Fitting a helical minibinder to the strands of an ester cyclase

A face built from beta strands is an awkward thing to bind. On the ester cyclase from a Chloroflexota bacterium, the site mixes aliphatic and aromatic side chains with acids, bases and backbone polar groups. A binder has to gain enough from burying the nonpolar parts to pay for the water it strips from the rest. Every structure and binding effect described here is inferred by computation, and none has been observed in an experiment.

The target sequence is: MTSAYRDSVERITKMFSTGDTSTAAAVLAPNYLDHQGLGEPVQGSGGFEDVVAAARRSYDELAVRIVDAVAEGDKIAVRLRWNGRRGGKAVVRETIDLLRLENGKVVEHWGSHLWTSEESAGGAPSQG

The starting binder, a helical protein of 92 residues, is: SNYKVLKFFYEVYETVSDLTDVQRSKELIEAILRIIQRFKSPETKQEYLNALKMALEKLLKDAENSKEDMSEKIKMFKEEIKKVEKAIKENQ

Folding the sequences together gives this model.
């Protein structure tokens, strides 16, 4: 597994965990495509920032970390652990996410959403 | 449960369907398989392996039903299904 691919994912998880997306354009390519997005595809670093904002509106104290990662070719598959709070209760989820990198930047994302849990069937995380 | 399997099935099916490149499809499928095989719970691993197999079988069926020449994709999907079947057997 290349450390550069893992570092890119680490930076993405940090943006979710802190809400600071000021470096999004340094990590994500201008032609970035998130196939699942907010229930519909989103594009660019702006689209990524919208996803982060939506996740953080849905859960307090959101924290995300890499549990497992496998890189092959121009792709990295990661298992992520999401911790947050909703209505005062701790919520823990794991997702499998796939990213493609090109020229040191993330150009595509496929995979599970934070809101693809059994309780969040309709796309973006539910506020309840 | 059925809901997790269904969501994973759709995610794999949609993701691979969007790729026209046979080699990229293969690399993606194999990366997914490897991450599933790192799960510690045999029950969880089995659910995801079954979902992956189902998604690949749907993709294979779509390719076989296509009027276009999908010979490379068909061969690749059949090979990857065999790898997933081996993983299922080894997890038992």
């Amino acid at each position: 597994m290349t450390s550069a691919y893992r570092d890119s994912v680490e930076r993405i998880t940090k943006m979710f965990s802190t809400g600071d997306t000021s470096t999004a354009a340094a990590v994500l390519a201008p032609n970035y495509l998130d196939h699942q997005g907010l229930g519909e595809p989103v594009q660019g670093s702006g689209g990524f920032e919208d996803v982060v904002a939506a996740a953080r509106r849905s859960y307090d104290e959101l924290a995300v970390r890499i549990v497992d990662a496998v890189a092959e070719g121009d792709k990295i598959a990661v298992r992520l652990r999401w911790n947050g709070r909703r209505g005062g209760k701790a919520v823990v989820r794991e997702t499998i996410d796939l990213l493609r990198l090109e020229n040191g930047k993330v150009v595509e994302h496929w995979g599970s959403h934070l809101w693809t849990s059994e309780e969040s069937a309709g796309g973006a995380p539910s506020q309840g | 449960s059925n809901y997790k399997v269904l969501k994973f099935f759709y995610e794999v099916y949609e993701t691979v369907s969007d790729l026209t490149d046979v080699q990229r499809s293969k690399e993606l499928i194999e990366a997914i398989l490897r991450i599933i095989q790192r799960f510690k719970s045999p029950e969880t691993k089995q659910e995801y392996l079954n979902a992956l197999k189902m998604a690949l079988e749907k993709l294979l069926k779509d390719a076989e039903n296509s009027k276009e020449d999908m010979s490379e994709k068909i061969k690749m999907f059949k090979e990857e299904i065999k790898k997933v079947e081996k993983a299922i057997k080894e997890n038992q």

Each mutant is made from the current lead and ranked against it. Mutations are always in the binder, and the residues they touch belong to the target.

The first mutant changes Ile35 to Phe in the second helix. The starting design has no reliably predicted pose, so Ile35 has no partners to speak of. The mutant ranks lower and is no easier to place on the target. With neither structure settled, contacts cannot explain the difference, and Ile35 stays.

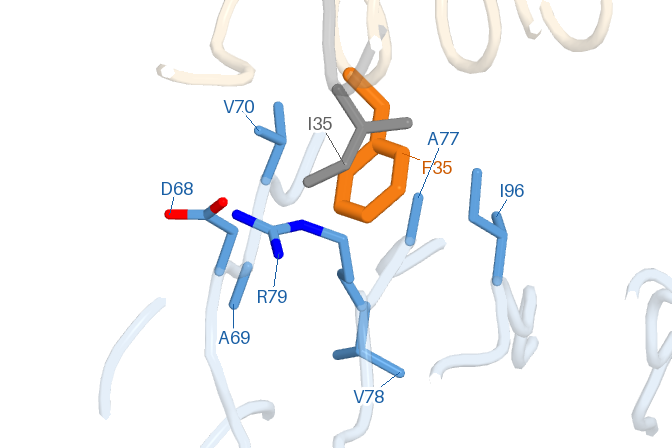
Ile35 to Phe near target Val70, Ala77 and Ile96, with the old side chain in gray, the new one in orange and target residues in blue. Dashes in these pictures mark polar contacts in a single prediction; a bond that most other predictions lack is treated as absent in the text.

The next mutant combines Leu28 to Ala and Ala31 to Ile in the second helix with Thr44 to Lys in the third, again at positions with no defined partners. It ranks far higher and becomes the current lead. A pose now emerges, with Ile31 lying against target Val70, Ala71, Lys75, Ile76 and Ala77. Ala28 only grazes Leu98, and Lys44 makes no lasting contact. A branched hydrocarbon plausibly covers this largely nonpolar patch better than a methyl group, but the three mutations arrive together and none can be given the credit alone.

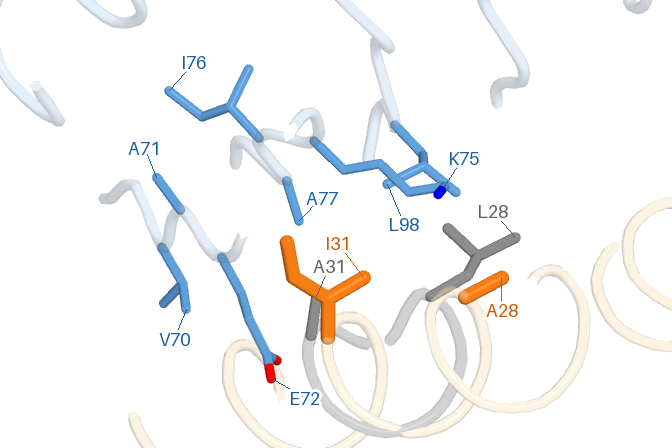
Ala31 to Ile and Leu28 to Ala, with target Val70, Lys75, Ile76, Ala77 and Leu98.

Then come Glu11 to Asn, Glu30 to Lys and Ile31 to Lys. Glu11, in the first helix, hydrogen-bonds to target Ser112 and the backbone of His113; Glu30 has no regular partner; Ile31 covers the patch around Val70. This mutant ranks far lower, and its pose becomes uncertain. Putting a charge on that patch, next to the target's own Lys75, is a likely cost, though the other mutations may contribute.

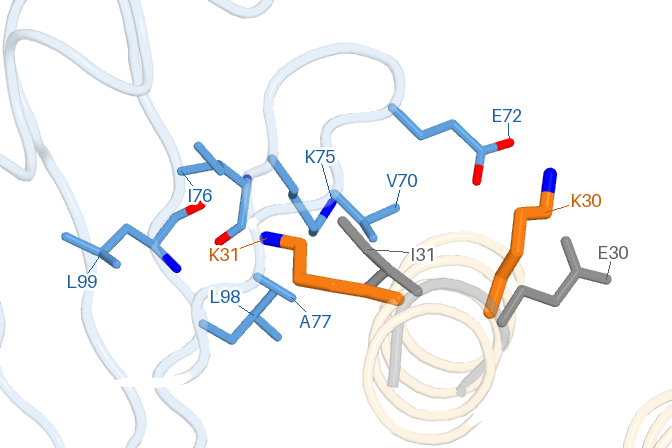
Ile31 to Lys and Glu30 to Lys, overlaid on the lead's pose, with target Val70, Glu72, Lys75 and Ala77.

Lys7 to Leu alters a first-helix residue that has no consistent contact with the target. The result ranks far lower, with no dependable pose. The contacts offer no explanation, and evidently a residue can matter without visibly holding on to anything.

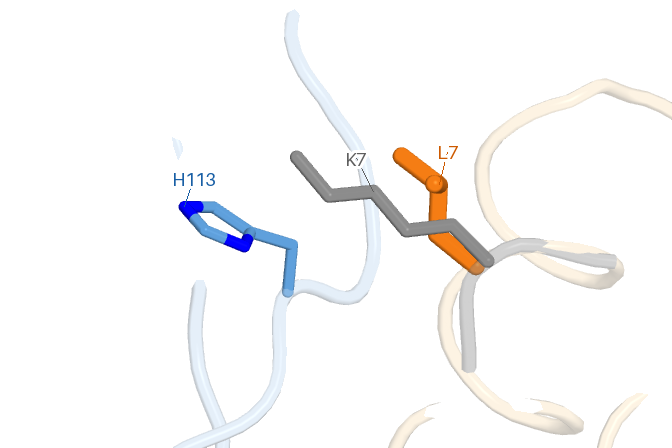
Lys7 to Leu, overlaid on the lead's pose, near target His113.

Ala28 to Arg puts a long, charged side chain where a methyl group just brushes target Leu98. The mutant ranks far lower and cannot be placed with confidence. There may be too little room between the helix and the strands for arginine, and leucine offers its charge no compensation.

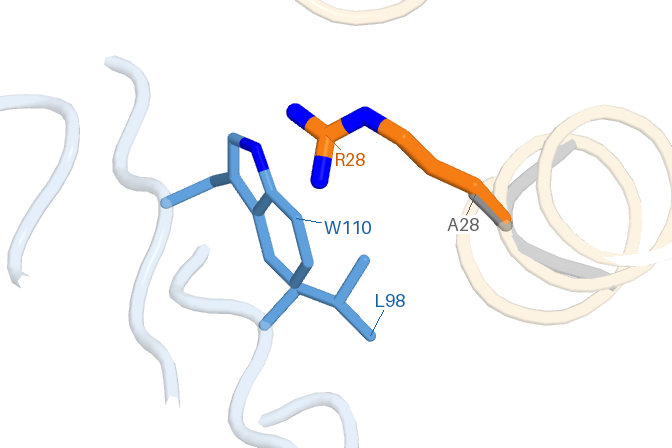
Ala28 to Arg, overlaid on the lead's pose, with target Leu98 and Trp110.

Ile31 to Asp changes only the residue that rests on target Val70, Ile76, Ala77 and their neighbors. It too ranks far lower, without a settled pose. Aspartate offers less hydrocarbon and is expensive to dehydrate, so this single mutation supports the idea that position 31 needs a nonpolar side chain.

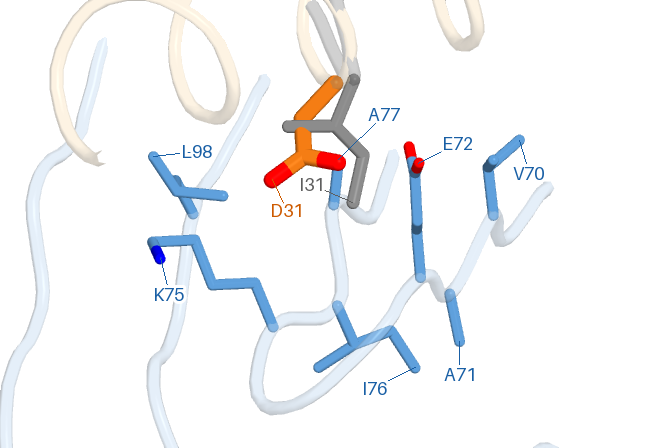
Ile31 to Asp, overlaid on the lead's pose, with target Val70, Lys75, Ile76 and Ala77.

Another mutant joins Phe8 to Ile, Ala28 to Arg and Ile31 to Arg. Phe8 lies against target Ile96 and Leu114, Ala28 is at the edge of Leu98, and Ile31 sits on its patch. The combination ranks far lower, and the pose is lost. Arg28 has already done as much alone, and Arg31 again brings charge to a nonpolar spot, so this says little about position 8.

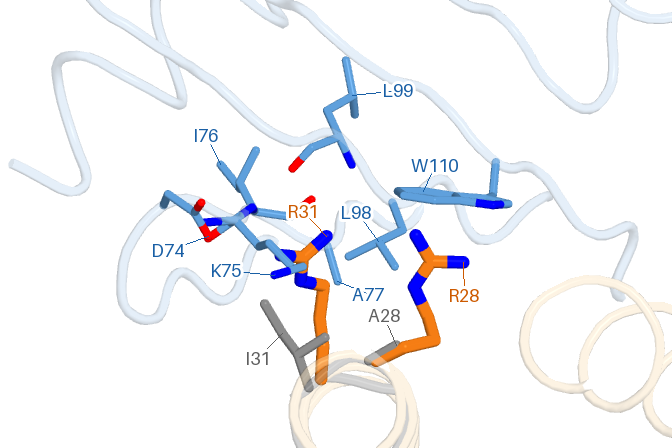
Ile31 to Arg and Ala28 to Arg, overlaid on the lead's pose, with target Lys75, Ala77, Leu98 and Trp110.

Ile35 to Glu acts one helical turn beyond position 31. In the current lead, Ile35 reaches across the strands to target Asp68, Ala69, Val70, Ala77, Val78, Arg79 and Ile96. The mutant ranks far lower and has no reliable pose. Although Arg79 is a conceivable partner for glutamate, the carboxylate would probably be buried among hydrocarbons and close to Asp68.

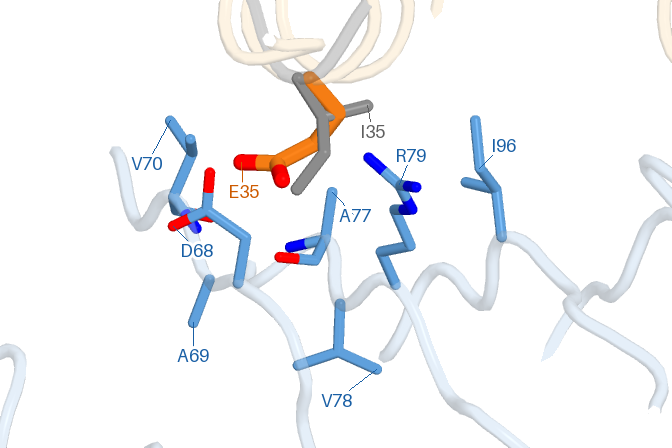
Ile35 to Glu, overlaid on the lead's pose, with target Asp68, Val70, Ala77, Arg79 and Ile96.

Ile31 to Tyr offers the same patch around target Val70 and Ala77 an uncharged aromatic ring. This ranks far lower, and the placement is again doubtful. Avoiding charge is apparently not enough: the rigid ring may be too bulky, or its hydroxyl may lack a partner.

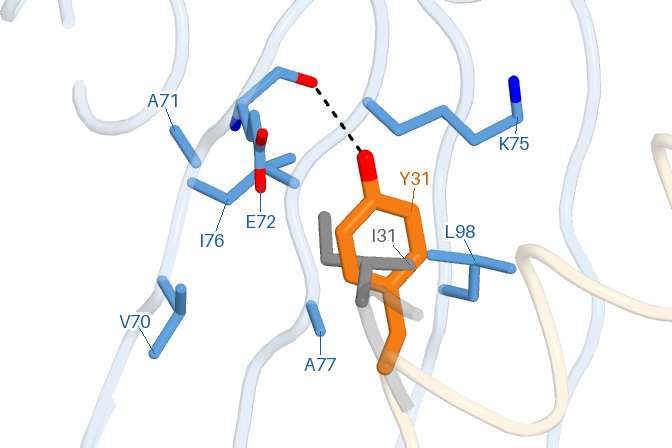
Ile31 to Tyr, with target Val70, Lys75, Ile76, Ala77 and Leu98.

Three conservative mutations follow together: Glu11 to Gln, Glu27 to Asp and Arg34 to Gln. Glu11 has its hydrogen bonds to target Ser112 and His113, Glu27 skims Lys75, and Arg34 leans on Val70 while forming a salt bridge with Glu72. The mutant ranks far lower, with no pose to trust. Losing the salt bridge or changing the hydrogen bonding at position 11 could be responsible, but the effects cannot be separated.

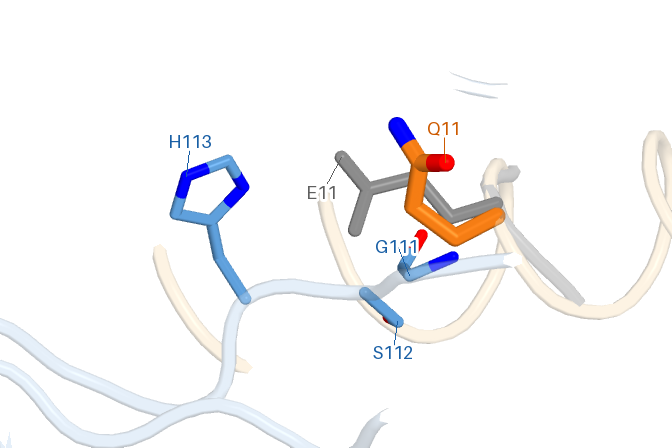
Glu11 to Gln, overlaid on the lead's pose, with target Gly111, Ser112 and His113.

Near the start of the first helix, Lys4 to Ile replaces a residue in only glancing contact with target Leu114 and Thr116. This mutant ranks higher and takes over as the current lead. Ile4 packs against Leu114 and Trp115, and the binder shifts, so that Glu11 now rests on His113 and Lys44 on Trp115, while Ile35 leaves Ala69. A compact hydrocarbon probably suits the leucine and indole better than a flexible, charged side chain, though the shift may supply part of the gain.

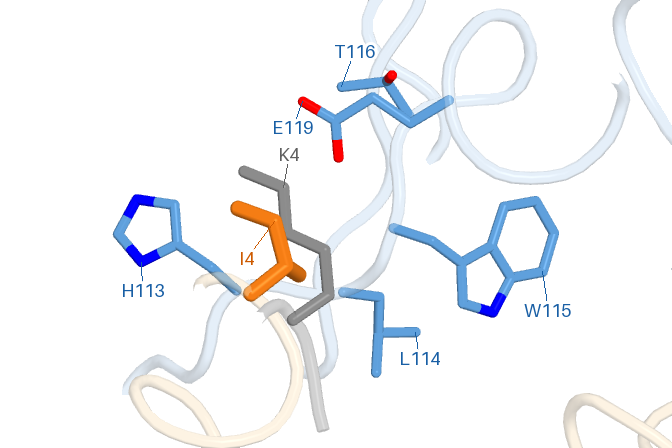
Lys4 to Ile, with target His113, Leu114, Trp115 and Thr116.

The next combination is Arg24 to Tyr, Ala28 to Asp and Ile35 to Glu. Arg24 pairs with target Glu108 but also sits near the like charges of Lys75 and Arg100. Ala28 still grazes Leu98, and Ile35 covers Val70, Ala77 and Ile96, among others. It ranks far lower and leaves the pose undefined. Glu35 had this effect by itself in the previous lead and may be sufficient here, so Tyr24 and Asp28 cannot be judged separately.

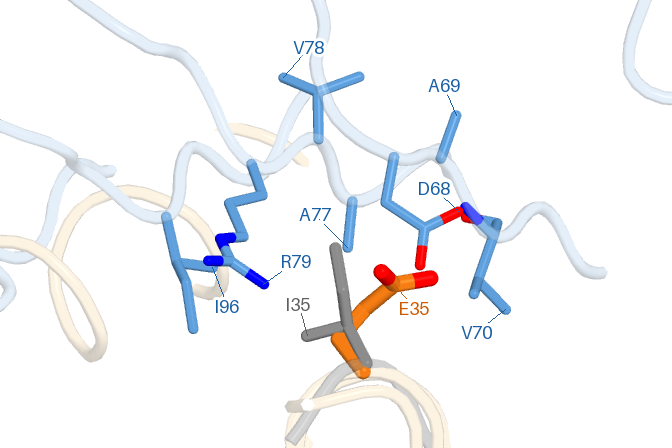
Ile35 to Glu, overlaid on the lead's pose, with target Val70, Ala77, Arg79 and Ile96.

Phe8 to Ile now comes alone, at a point where the ring touches target Ser112 and Leu114. The mutant ranks about level with the current lead, which is kept. Ile8 makes no persistent contact, and the binder moves. Ile4 loses Leu114 and Glu11 loses its hydrogen bond to the His113 backbone, but Lys44 gains a salt bridge with Glu94, Tyr48 reaches Ile96, and Ile35 regains Ala69. These gains and losses seem to offset each other.

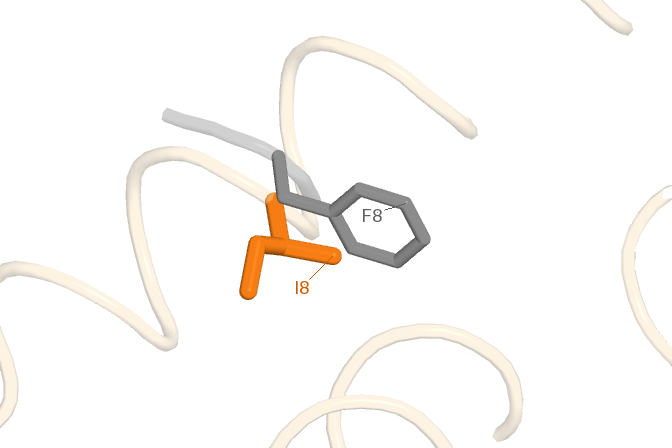
Phe8 to Ile, with the earlier binder overlaid on the new pose and no target residue near enough to draw.

Lys7 to Gln removes the charge from a side chain that, in the current lead, lies against target His113. It ranks far lower, although a pose survives. Gln7 has no steady partner, Glu11 stops packing on His113, and Leu19 leaves Trp110, while Phe39 picks up Ile96. Since both leucine and glutamine fare badly here, lysine may help position the first helix, perhaps by pairing with Glu11 one turn away. That remains a conjecture.

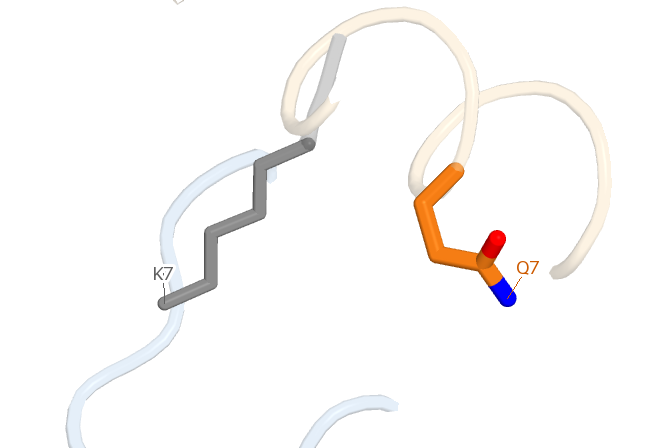
Lys7 to Gln, with the earlier binder overlaid on the new pose and no target residue near enough to draw.

In the loop after the second helix, Phe39 to Lys replaces a ring that packs against target Arg79 and Leu114. The mutant ranks far lower and no longer takes up a clear pose. Lysine probably gives up the ring's broad contact while bringing a positive charge toward the arginine.

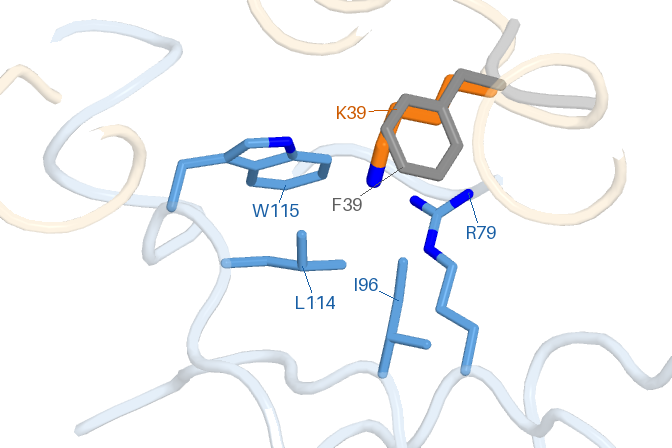
Phe39 to Lys, overlaid on the lead's pose, with target Arg79, Ile96, Leu114 and Trp115.

Glu11 to Met exchanges a carboxylate for a thioether. Glu11 packs on target Ser112 and His113 and hydrogen-bonds to the latter, including its backbone. This mutant ranks far higher and becomes the current lead. Met11 lies along Trp110, Gly111 and Ser112. Binder Glu14 and Asp18 also come onto Trp110, and Phe8 trades Leu114 for Ile96, while Lys7 leaves His113. Methionine can plausibly settle into the space over the glycine and against the indole without the cost of dehydrating a charge, which would outweigh the lost hydrogen bonds. Asparagine and glutamine, tried only alongside other mutations, offer no comparable nonpolar surface.

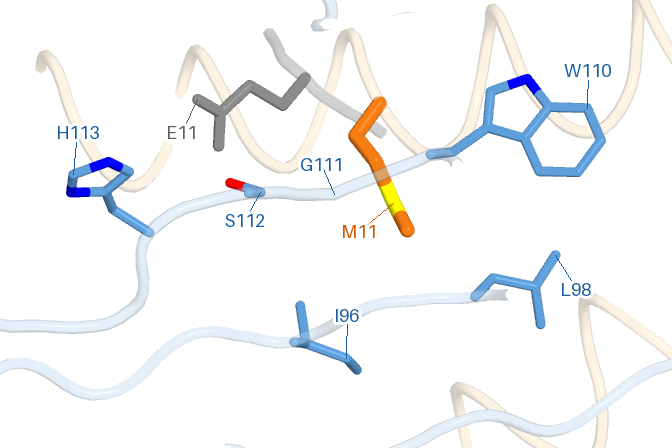
Glu11 to Met, with target Trp110, Gly111, Ser112 and His113.

That last mutant is the best design of the run. It carries Lys4 to Ile, Glu11 to Met, Leu28 to Ala, Ala31 to Ile and Thr44 to Lys, ranks far higher than the start, and has a confidently predicted interface.

Its sequence is: SNYIVLKFFYMVYETVSDLTDVQRSKEAIEIILRIIQRFKSPEKKQEYLNALKMALEKLLKDAENSKEDMSEKIKMFKEEIKKVEKAIKENQ

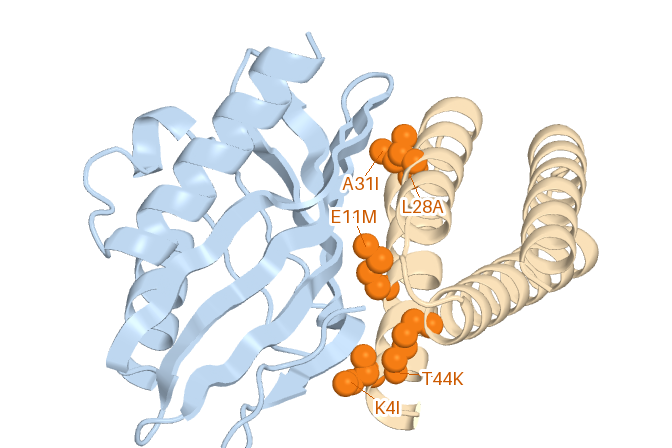
The final complex, with the target in pale blue, the binder in pale orange and side chains that differ from the start as orange spheres.

The predictions favor a binder that lays well-fitted nonpolar side chains across these strands. On the second helix, they favor isoleucine at positions 31 and 35, over the target's Val70, Ala77 and Ile96, with a small residue at 28. On the first helix, they favor a flexible nonpolar side chain at 11, against Trp110 and Gly111, and a branched one at 4, beside Leu114. Position 8 accepted isoleucine as well as phenylalanine in the one direct comparison. Phe39 covers target Arg79, Leu114 and Trp115, with binder Lys44 and Tyr48 also lying against that tryptophan.

Polar contacts surround this core in the final model: binder Asp18 hydrogen-bonds to target His35 and Trp110, and binder Arg24, Glu27 and Arg38 pair with target Asp74, Lys75 and Asp68, respectively, though none of these is tested alone. The predictions argue against charge at positions 28, 31, 35 and 39, against tyrosine at 31, and against replacing Lys7 merely because it appears to touch so little.